# Reshaping a minibinder against staphylococcal immunodominant antigen B

The target was immunodominant antigen B from Staphylococcus, or possibly one domain of it. Its site combined hydrophobic residues near the N terminus with tyrosines and a set of loops rich in basic side chains.

Target sequence: MNRTTKVILSSMLAAGTVFGVGLSTDTPPVNQAHAATAPYYSFTGYAGNHASFVLNQLFINSLKYDTFRMNGIKIPYTTGKNHVNKYKGTVKKYDQSFSGVNTKKTRAGSVEFKVTSHLSVKQLKEAYGKGLRALPNKHKGTKTYAYSPGNKHYGISFTTKNNKVTKITIGTLGVTGEKF

Starting binder, 73 residues in three helices: DDDDEDEEDELEDAKDEIMRLLAAAVASGSSAALRRVRRIAKRAFRNLERKFGRKKVADTKRRFKRLYKHNVQ

Co-folded model of the target and the binder:
């Protein structure tokens, strides 16, 4: 690949913002969840008491289009299942733990946070439909559901207790020992 | 090791931009925008395949094609 081809690729890819689509920008660090404008979903702030964003079709589409970001960190699509990704970095932002963070801290294999707001399994089934699958899980009386827009090792998983979501993981699935 | 990460960053950044272009075109509702993104992506995928190999690009290319077809008539 020569420099001319690389420059052309970069210029062509940057032109995407020329279509006048406003991409969501950061909000103040203590702010509440913000809906993505489109074509991607960018969540900023604390998530545990604002977890209903996972029911939003724009968020679900961001997993399908590989355009989800949380607090400035991209959670890219991956085909790997053995761990978050080859990177071993970790970052905490707000109430979220990012794993598999690259050296530049621009991407993470997964992000995880506890849920304190009311988010029920019924709501998940309504939003995700037949794509929501229950995982074989007997640990500590928890039950886990997952959704994958393609490769079964990427998506979102919901740890639940008494039909209420208690924890969410987005990105590479299976880091908690579940079989996918 | 450092060189490997720089190459992976370049590949992932390019994949991210291609998919952002598709998502932006879908959100616009413009058939012209979708066709333009398809042409841009075709050239971009070809260049990425030459530099990084078809295997490293295949999943993104397949995902792009599937999502593109879903959004065109």
């Amino acid at each position: 690949m020569n420099r001319t081809t690389k420059v052309i690729l970069s210029s062509m890819l940057a032109a995407g913002t020329v279509f006048g689509v406003g991409l969501s920008t950061d909000t103040p660090p203590v702010n509440q969840a913000h809906a993505a404008t489109a074509p991607y979903y960018s969540f900023t702030g604390y998530a545990g008491n604002h977890a209903s964003f996972v029911l939003n079709q724009l968020f679900i589409n961001s997993l399908k289009y590989d355009t989800f970001r949380m607090n400035g960190i991209k959670i890219p699509y991956t085909t790997g299942k053995n761990h978050v990704n080859k990177y071993k970095g970790t970052v905490k932002k707000y109430d979220q733990s990012f794993s598999g963070v690259n050296t530049k801290k621009t991407r993470a294999g997964s992000v995880e946070f506890k849920v304190t707001s009311h988010l029920s399994v019924k709501q998940l089934k309504e939003a995700y439909g037949k794509g929501l699958r229950a995982l074989p899980n007997k640990h500590k009386g928890t039950k886990t559901y997952a959704y994958s827009p393609g490769n079964k090792h990427y998506g979102i998983s919901f740890t639940t207790k008494n039909n209420k979501v208690t924890k969410i993981t987005i990105g590479t699935l299976g880091v908690t020992g579940e079989k996918f | 090791d450092d060189d490997d990460e720089d190459e992976e960053d370049e590949l992932e950044d390019a994949k991210d931009e291609i998919m952002r272009l598709l998502a932006a075109a879908v959100a616009s509702g413009s058939s012209a925008a979708l066709r333009r993104v398809r042409r841009i992506a075709k050239r971009a995928f070809r260049n990425l395949e030459r530099k990084f190999g078809r295997k490293k690009v295949a999943d993104t290319k397949r995902r792009f094609k599937r999502l593109y077809k879903h959004n065109v008539q």

In the starting model, the acidic beginning of binder helix 1 faced target K86, Y87, K104 and R107. The far end of that helix joined helix 3 around target Y65, while helix 2 met target M12 and F19. Every structure and binding effect described here was computed, not measured.

## Mutant 1

The first replacement was E to I at position 8, in helix 1, where the glutamate formed a salt bridge with target K86 and a hydrogen bond to target Y87. Relative to the starting design, predicted binding improved greatly, and the replacement was kept.

The isoleucine lay against the same target residues, the binder shifted, and binder E12 gained a hydrogen bond to target H83. An aromatic ring and a lysine's aliphatic stem probably offered more to a compact hydrophobic group than to a carboxylate.

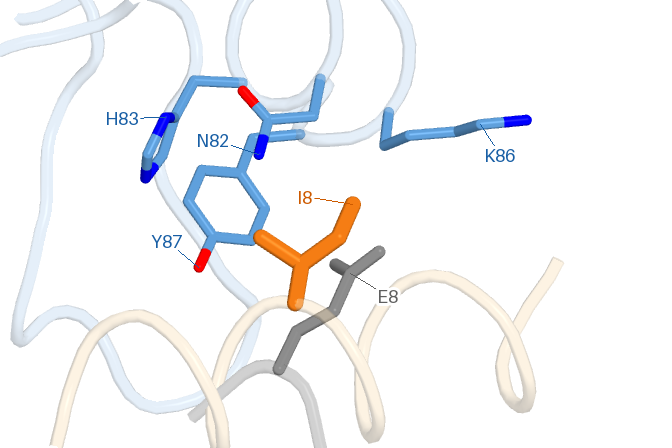
E to I at position 8, with the old side chain gray, the new one orange, and target H83, K86 and Y87 blue. The close-ups each come from a single predicted structure, whose polar contacts are dashed; the description keeps to bonds found in a majority of the models.

## Mutant 2

Next came E to F at position 10, a helix 1 residue that only grazed target M1. With this introduced, the prediction was looser binding, so the glutamate stayed.

The ring found target L9, but the pose moved and binder E12 lost its hydrogen bond to target H83. The new hydrophobic contact may not have repaid the rearrangement.

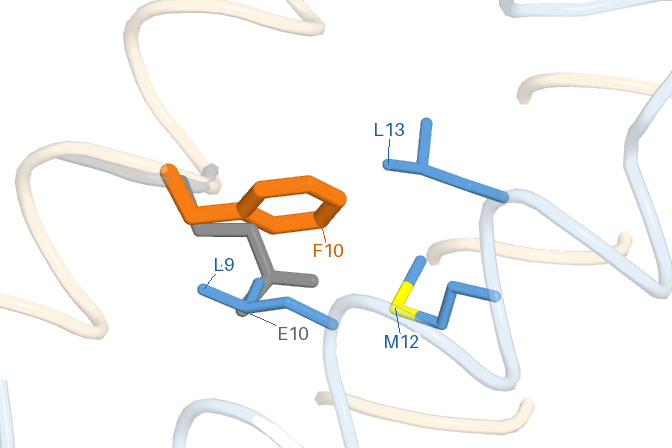
E to F at position 10 near target L9, M12 and L13, with the old binder laid onto the new pose.

## Mutant 3

This mutant combined S to L at position 31, in helix 2, with R to L at position 63, in helix 3. The serine had no lasting target contact; the arginine rested on target Y77 and hydrogen-bonded to the backbone of target L63 and K64. The mutant was expected to bind more tightly than the best design so far, and both replacements were carried forward.

In the shifted pose, binder L63 still met target Y77, while binder L31 found no steady partner. Leucine may cover the tyrosine without the cost of burying a charge, although neither replacement was tested alone.

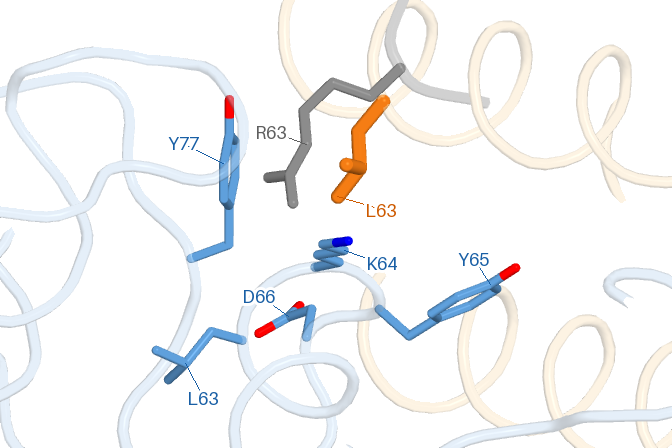
R to L at binder position 63, with target L63, K64 and Y77.

## Mutant 4

R to E at position 20, in helix 1, was paired with L to M at position 63. The arginine had brushed target F19, and the leucine had touched target Y77. The predicted effect on binding was roughly null, and neither was kept.

As the binder moved, its E20 formed a salt bridge with target R69, and its M63 reached target D66 as well as Y77. Either these additions were worth little or the replacements offset each other.

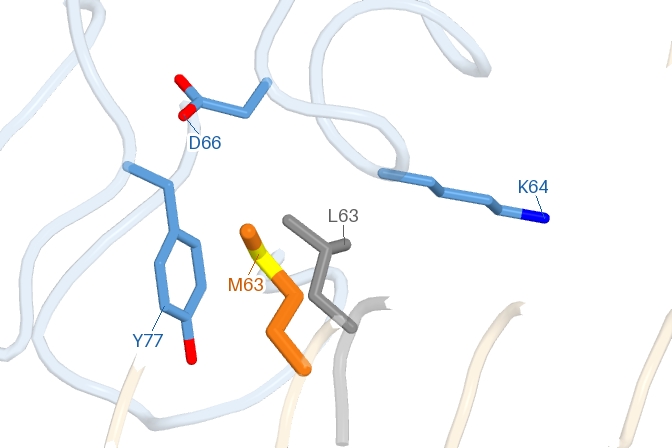
L to M at position 63, beside target K64, D66 and Y77.

## Mutant 5

A to E at position 44 altered a helix 2 residue with no stable target contact. This left modelled binding about as it was, and the alanine was retained.

The pose moved, but the glutamate found no partner either, which probably explains the indifference.

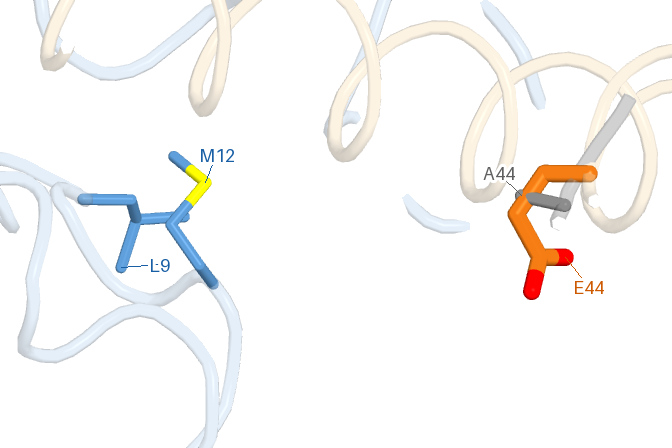
A to E at position 44, with target L9 and M12.

## Mutant 6

D to Q at position 9, in helix 1, came with N to Q at position 47, in helix 2. The aspartate hydrogen-bonded to target Y87 and N102 and formed a salt bridge with target R107; the asparagine had no regular partner. In the prediction, this mutant behaved as a severely compromised binder, and it was dropped.

Binder Q9 kept the bond to target N102 and touched target K104, but lost target Y87 and R107. The pose shifted, binder E5 let go of target T103, and binder Q47 skimmed target I8. Disruption of the polar network seems the likelier cause, though the pairing left that unproven.

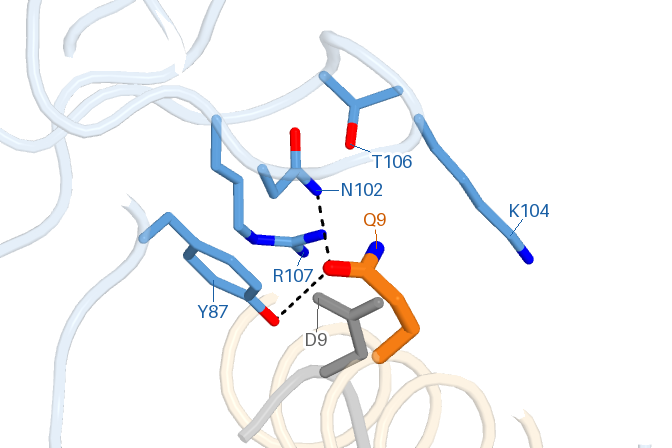
D to Q at position 9, among target Y87, N102, K104 and R107.

## Mutant 7

E to R at position 5 reversed a charge in helix 1. The glutamate sat against target Y87, N102 and T103, hydrogen-bonding to the threonine's side chain and backbone. Relative to the best design so far, computed binding deteriorated sharply, and the glutamate stayed.

The arginine lay instead along target K86 and Y87, its backbone bonding to the tyrosine, and binder D16 traded target R107 for R69. Arginine cannot accept hydrogen bonds as a carboxylate does, so the helix probably lost an anchor.

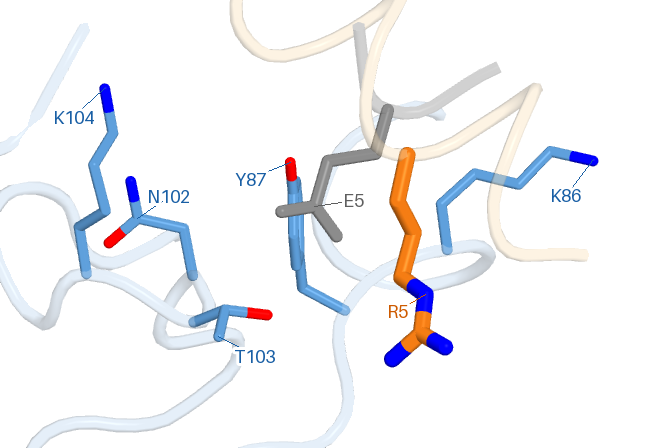
E to R at position 5, with target K86, Y87, N102 and T103.

## Mutant 8

E to Q at position 12 neutralized a helix 1 glutamate that touched target H83 and R107, hydrogen-bonded to the histidine, and lay near target D66. With the amide in place, the model gave tighter binding, and this became the best design so far.

The glutamine kept only the contact with target R107. In the adjusted pose, binder D16 settled against target K74, and binder I40 against target F19. Relief of repulsion from target D66 plausibly outweighed the lost hydrogen bond.

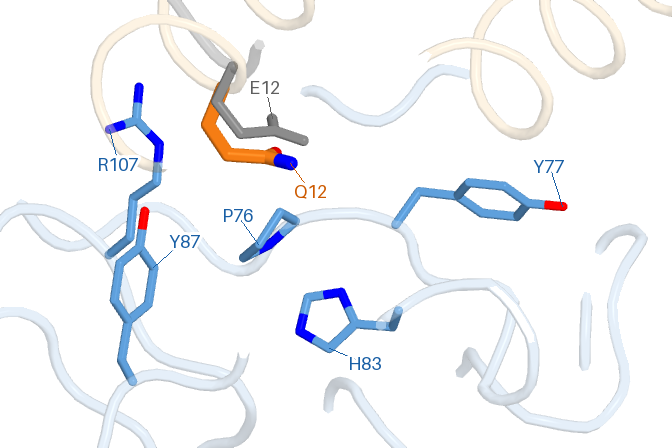
E to Q at position 12, near target P76, H83 and R107.

## Mutant 9

I to M at position 8 was combined with A to R at position 32. The isoleucine leaned on target Y87, while the alanine, in helix 2, made no persistent contact. This mutant was expected to bind more weakly than the best design so far and was set aside.

The methionine touched target K86 and Y87 in a shifted pose, and the arginine remained free. The contacts did not explain the loss; methionine's flexibility or the added charge could have contributed.

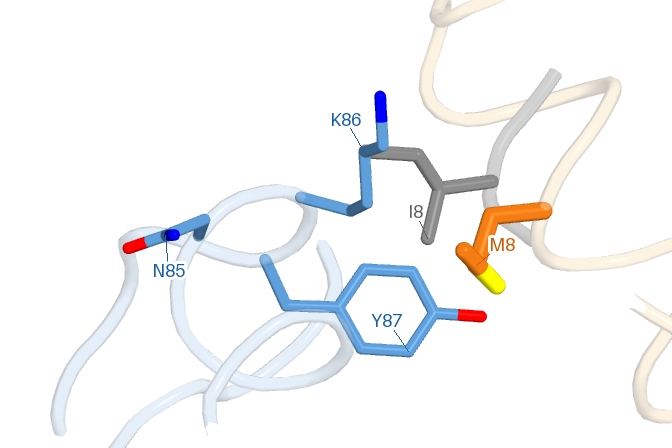
I to M at position 8, beside target N85, K86 and Y87.

## Mutant 10

L to F at position 63 enlarged the helix 3 side chain resting on target Y77. The computed effect on binding was strongly unfavorable, so the leucine remained.

The ring contacted target Y65, D66 and Y77, but the binder moved. Its K15 and D59 gained polar contacts, while its D16 and I40 lost their packing against target K74 and F19, respectively. Phenylalanine was probably too bulky and rigid for the earlier arrangement.

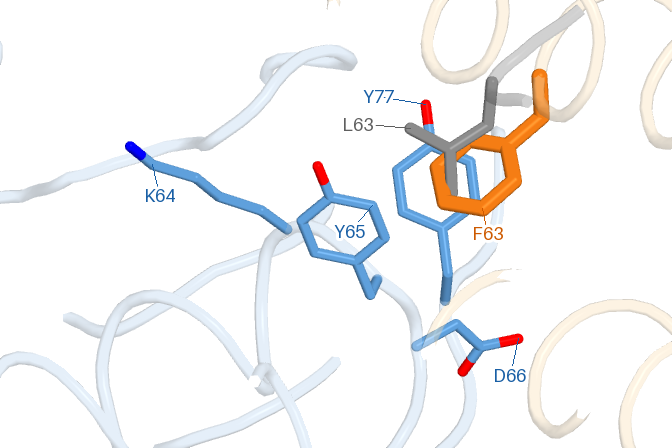
L to F at position 63, with target Y65, D66 and Y77.

## Mutant 11

R to E at position 36 reversed the charge of a helix 2 residue lying against target L23. This left predicted binding essentially unchanged and was not adopted.

The glutamate only grazed target V18. The pose held, with binder L21 and A25 taking over from binder I40 at target F19, suggesting that this hydrophobic patch could be covered in several ways.

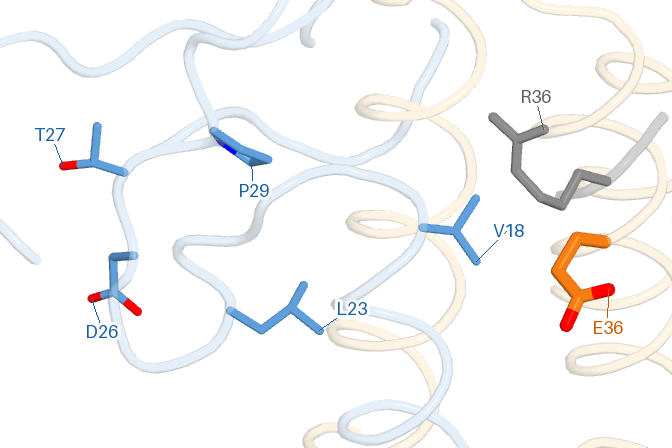
R to E at position 36, near target V18, L23 and D26.

## Mutant 12

K to I at position 56 changed a helix 3 lysine that had no consistent target partner. The mutant behaved in the model as a much poorer binder and was discarded.

The isoleucine scarcely reached target N82. The pose shifted, with binder K15 gaining a salt bridge to target D66 and binder D16 losing its packing against target K74. That resembled mutant 10, but the local contacts did not account for so large a loss.

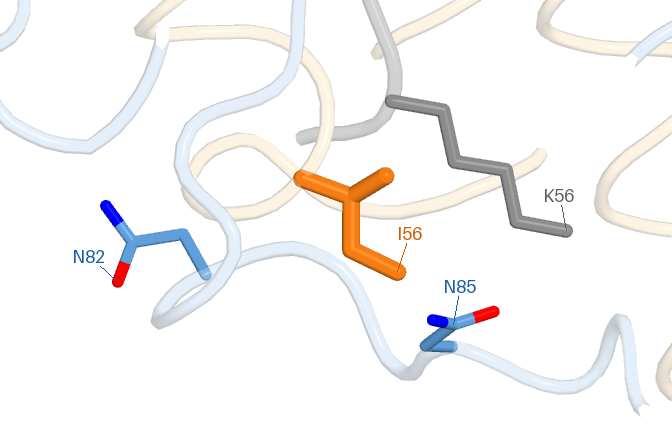
K to I at position 56, with target N82 and N85.

## Mutant 13

K to D at position 51 replaced a helix 2 lysine in glancing contact with target T4. Relative to the best design so far, predicted binding persisted about unchanged, and the lysine was kept.

The aspartate made no lasting contact, although in the new pose binder R66 hydrogen-bonded to the backbone of target P149. Position 51 appeared too peripheral for its charge to matter.

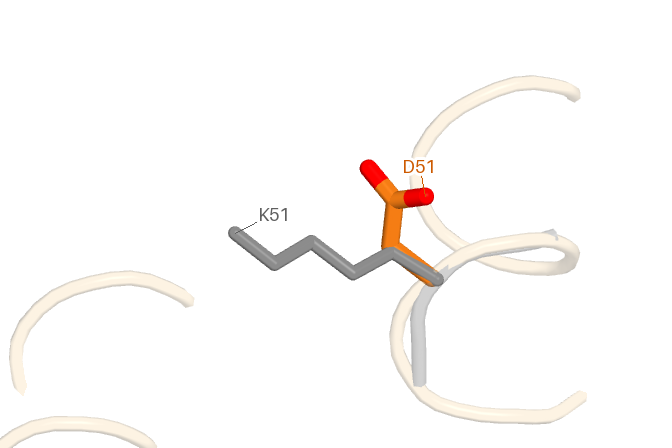
K to D at position 51, with the old binder laid onto the new pose and no target residue close enough to draw.

## Mutant 14

Q to M at position 12 replaced the glutamine lying against target R107. With methionine introduced, computed binding held about steady, and the glutamine stayed.

The methionine touched target P76, H83 and R107, and its backbone hydrogen-bonded to the arginine, while binder I40 lost target F19. Since glutamine and methionine fared alike, the absence of negative charge probably mattered more here than extra packing.

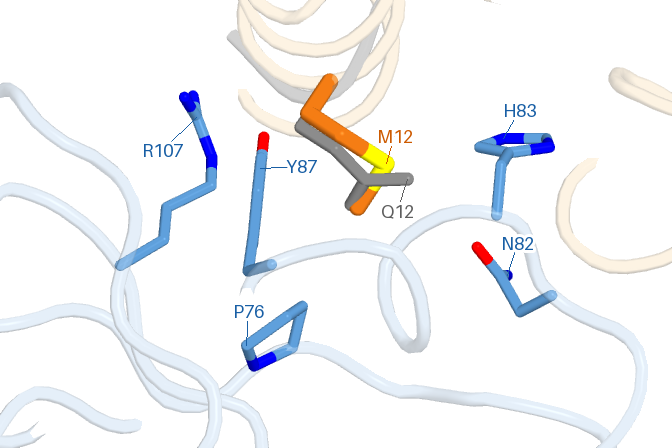
Q to M at position 12, among target P76, H83 and R107.

## Mutant 15

D to L at position 9 exchanged the aspartate bonded to target Y87, N102 and R107 for a hydrocarbon of similar shape. The mutant was expected to bind far more weakly than the best design so far and was rejected.

It could not be placed reliably on the target, so no new contacts could be read. Together with mutant 6, this suggested that the site needed the carboxylate itself.

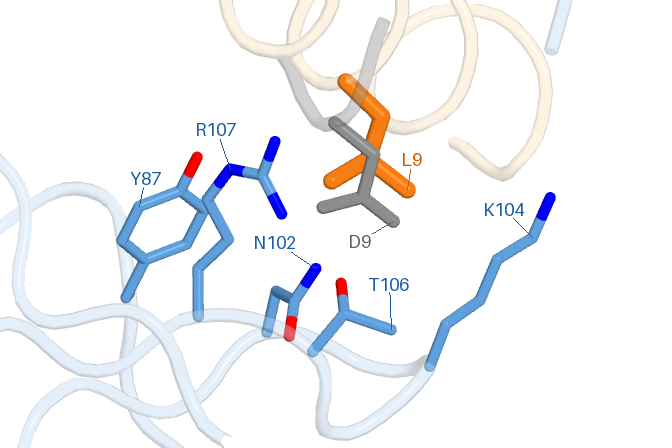
D to L at position 9, with target Y87, N102 and R107.

## Mutant 16

A to Y at position 23, in helix 1, accompanied L to V at position 63. The alanine had touched target P39, and the leucine target Y77. The predicted effect was heavily unfavorable, and neither was retained.

The tyrosine met target A38, Y40 and T67 and hydrogen-bonded to the backbone of target Y65; the valine touched target Y65 and Y77. Meanwhile, binder L22 and V26 came away from target Y65. The large ring may have levered helix 1 aside, but the shorter valine could share the blame.

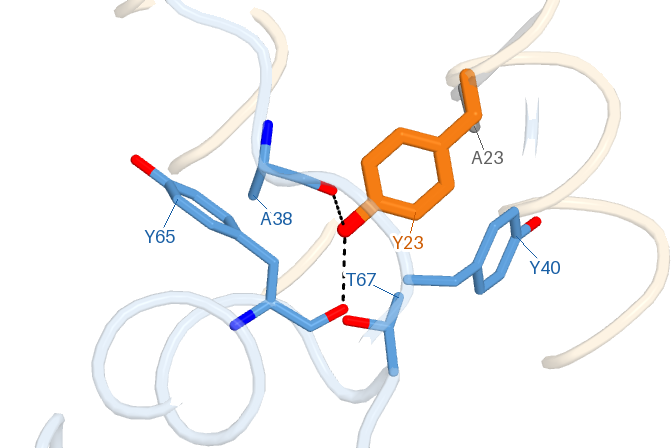
A to Y at position 23 near target A38, Y40, Y65 and T67, with the old binder laid onto the new pose.

## Mutant 17

A to F at position 27, in helix 1, was paired with K to R at position 55, in helix 3. The alanine sat against target A38, and the lysine had no stable contact. The pair left modelled binding much as it was and was not carried forward.

The phenylalanine reached target T37, P39 and Y65 as the pose adjusted, while the arginine stayed unengaged. There seemed to be room for a ring here, but little reward.

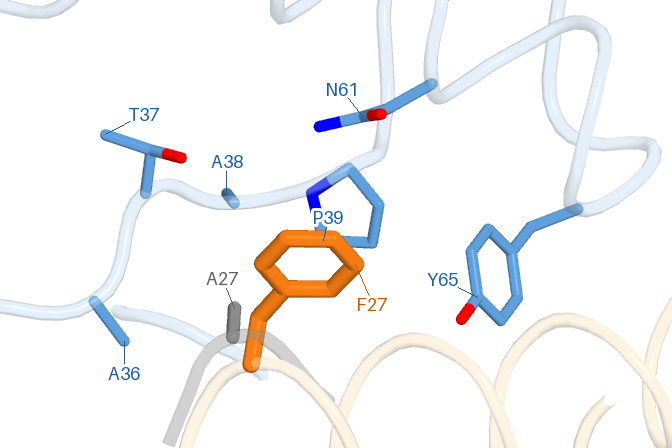
A to F at position 27, beside target T37, A38, P39 and Y65.

## The best design and what the target favors

The best design overall was mutant 8, with a confidently modelled interface and far better predicted binding than the start. It carried E to I at position 8, E to Q at position 12, S to L at position 31 and R to L at position 63.

Final sequence: DDDDEDEIDELQDAKDEIMRLLAAAVASGSLAALRRVRRIAKRAFRNLERKFGRKKVADTKRLFKRLYKHNVQ

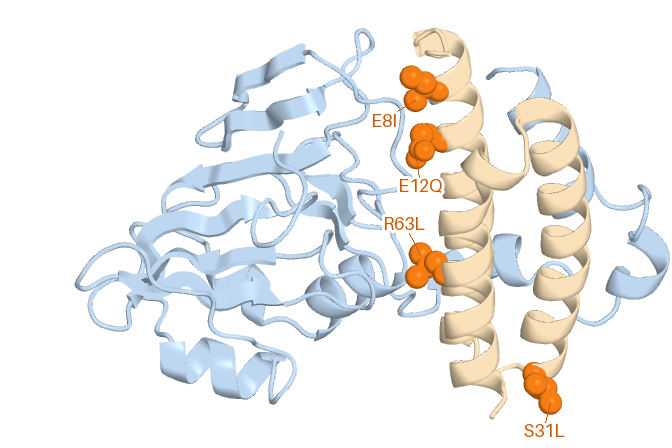
The final complex, with the target pale blue, the binder pale orange, and side chains that differ from the start as orange spheres.

The predictions favored an acidic helix 1 with selectively placed charges. Binder E5 held target T103, and binder D9 tied together target Y87, N102 and R107; every mutant that replaced either fared far worse. Binder D13 and D16 also formed salt bridges, though neither was varied. Among these acids, the models preferred isoleucine at position 8, against target Y87, and a neutral residue at position 12, near target D66.

Farther along, binder L22, V26 and L67 covered target Y65, and the favored design placed a medium-sized aliphatic residue at position 63, against target Y77. The predictions argued against phenylalanine there, against isoleucine at binder position 56 and, less certainly, against bulk at position 23. Binder positions 36, 44 and 51 tolerated acids without benefit, and added contacts alone were a poor guide to predicted binding.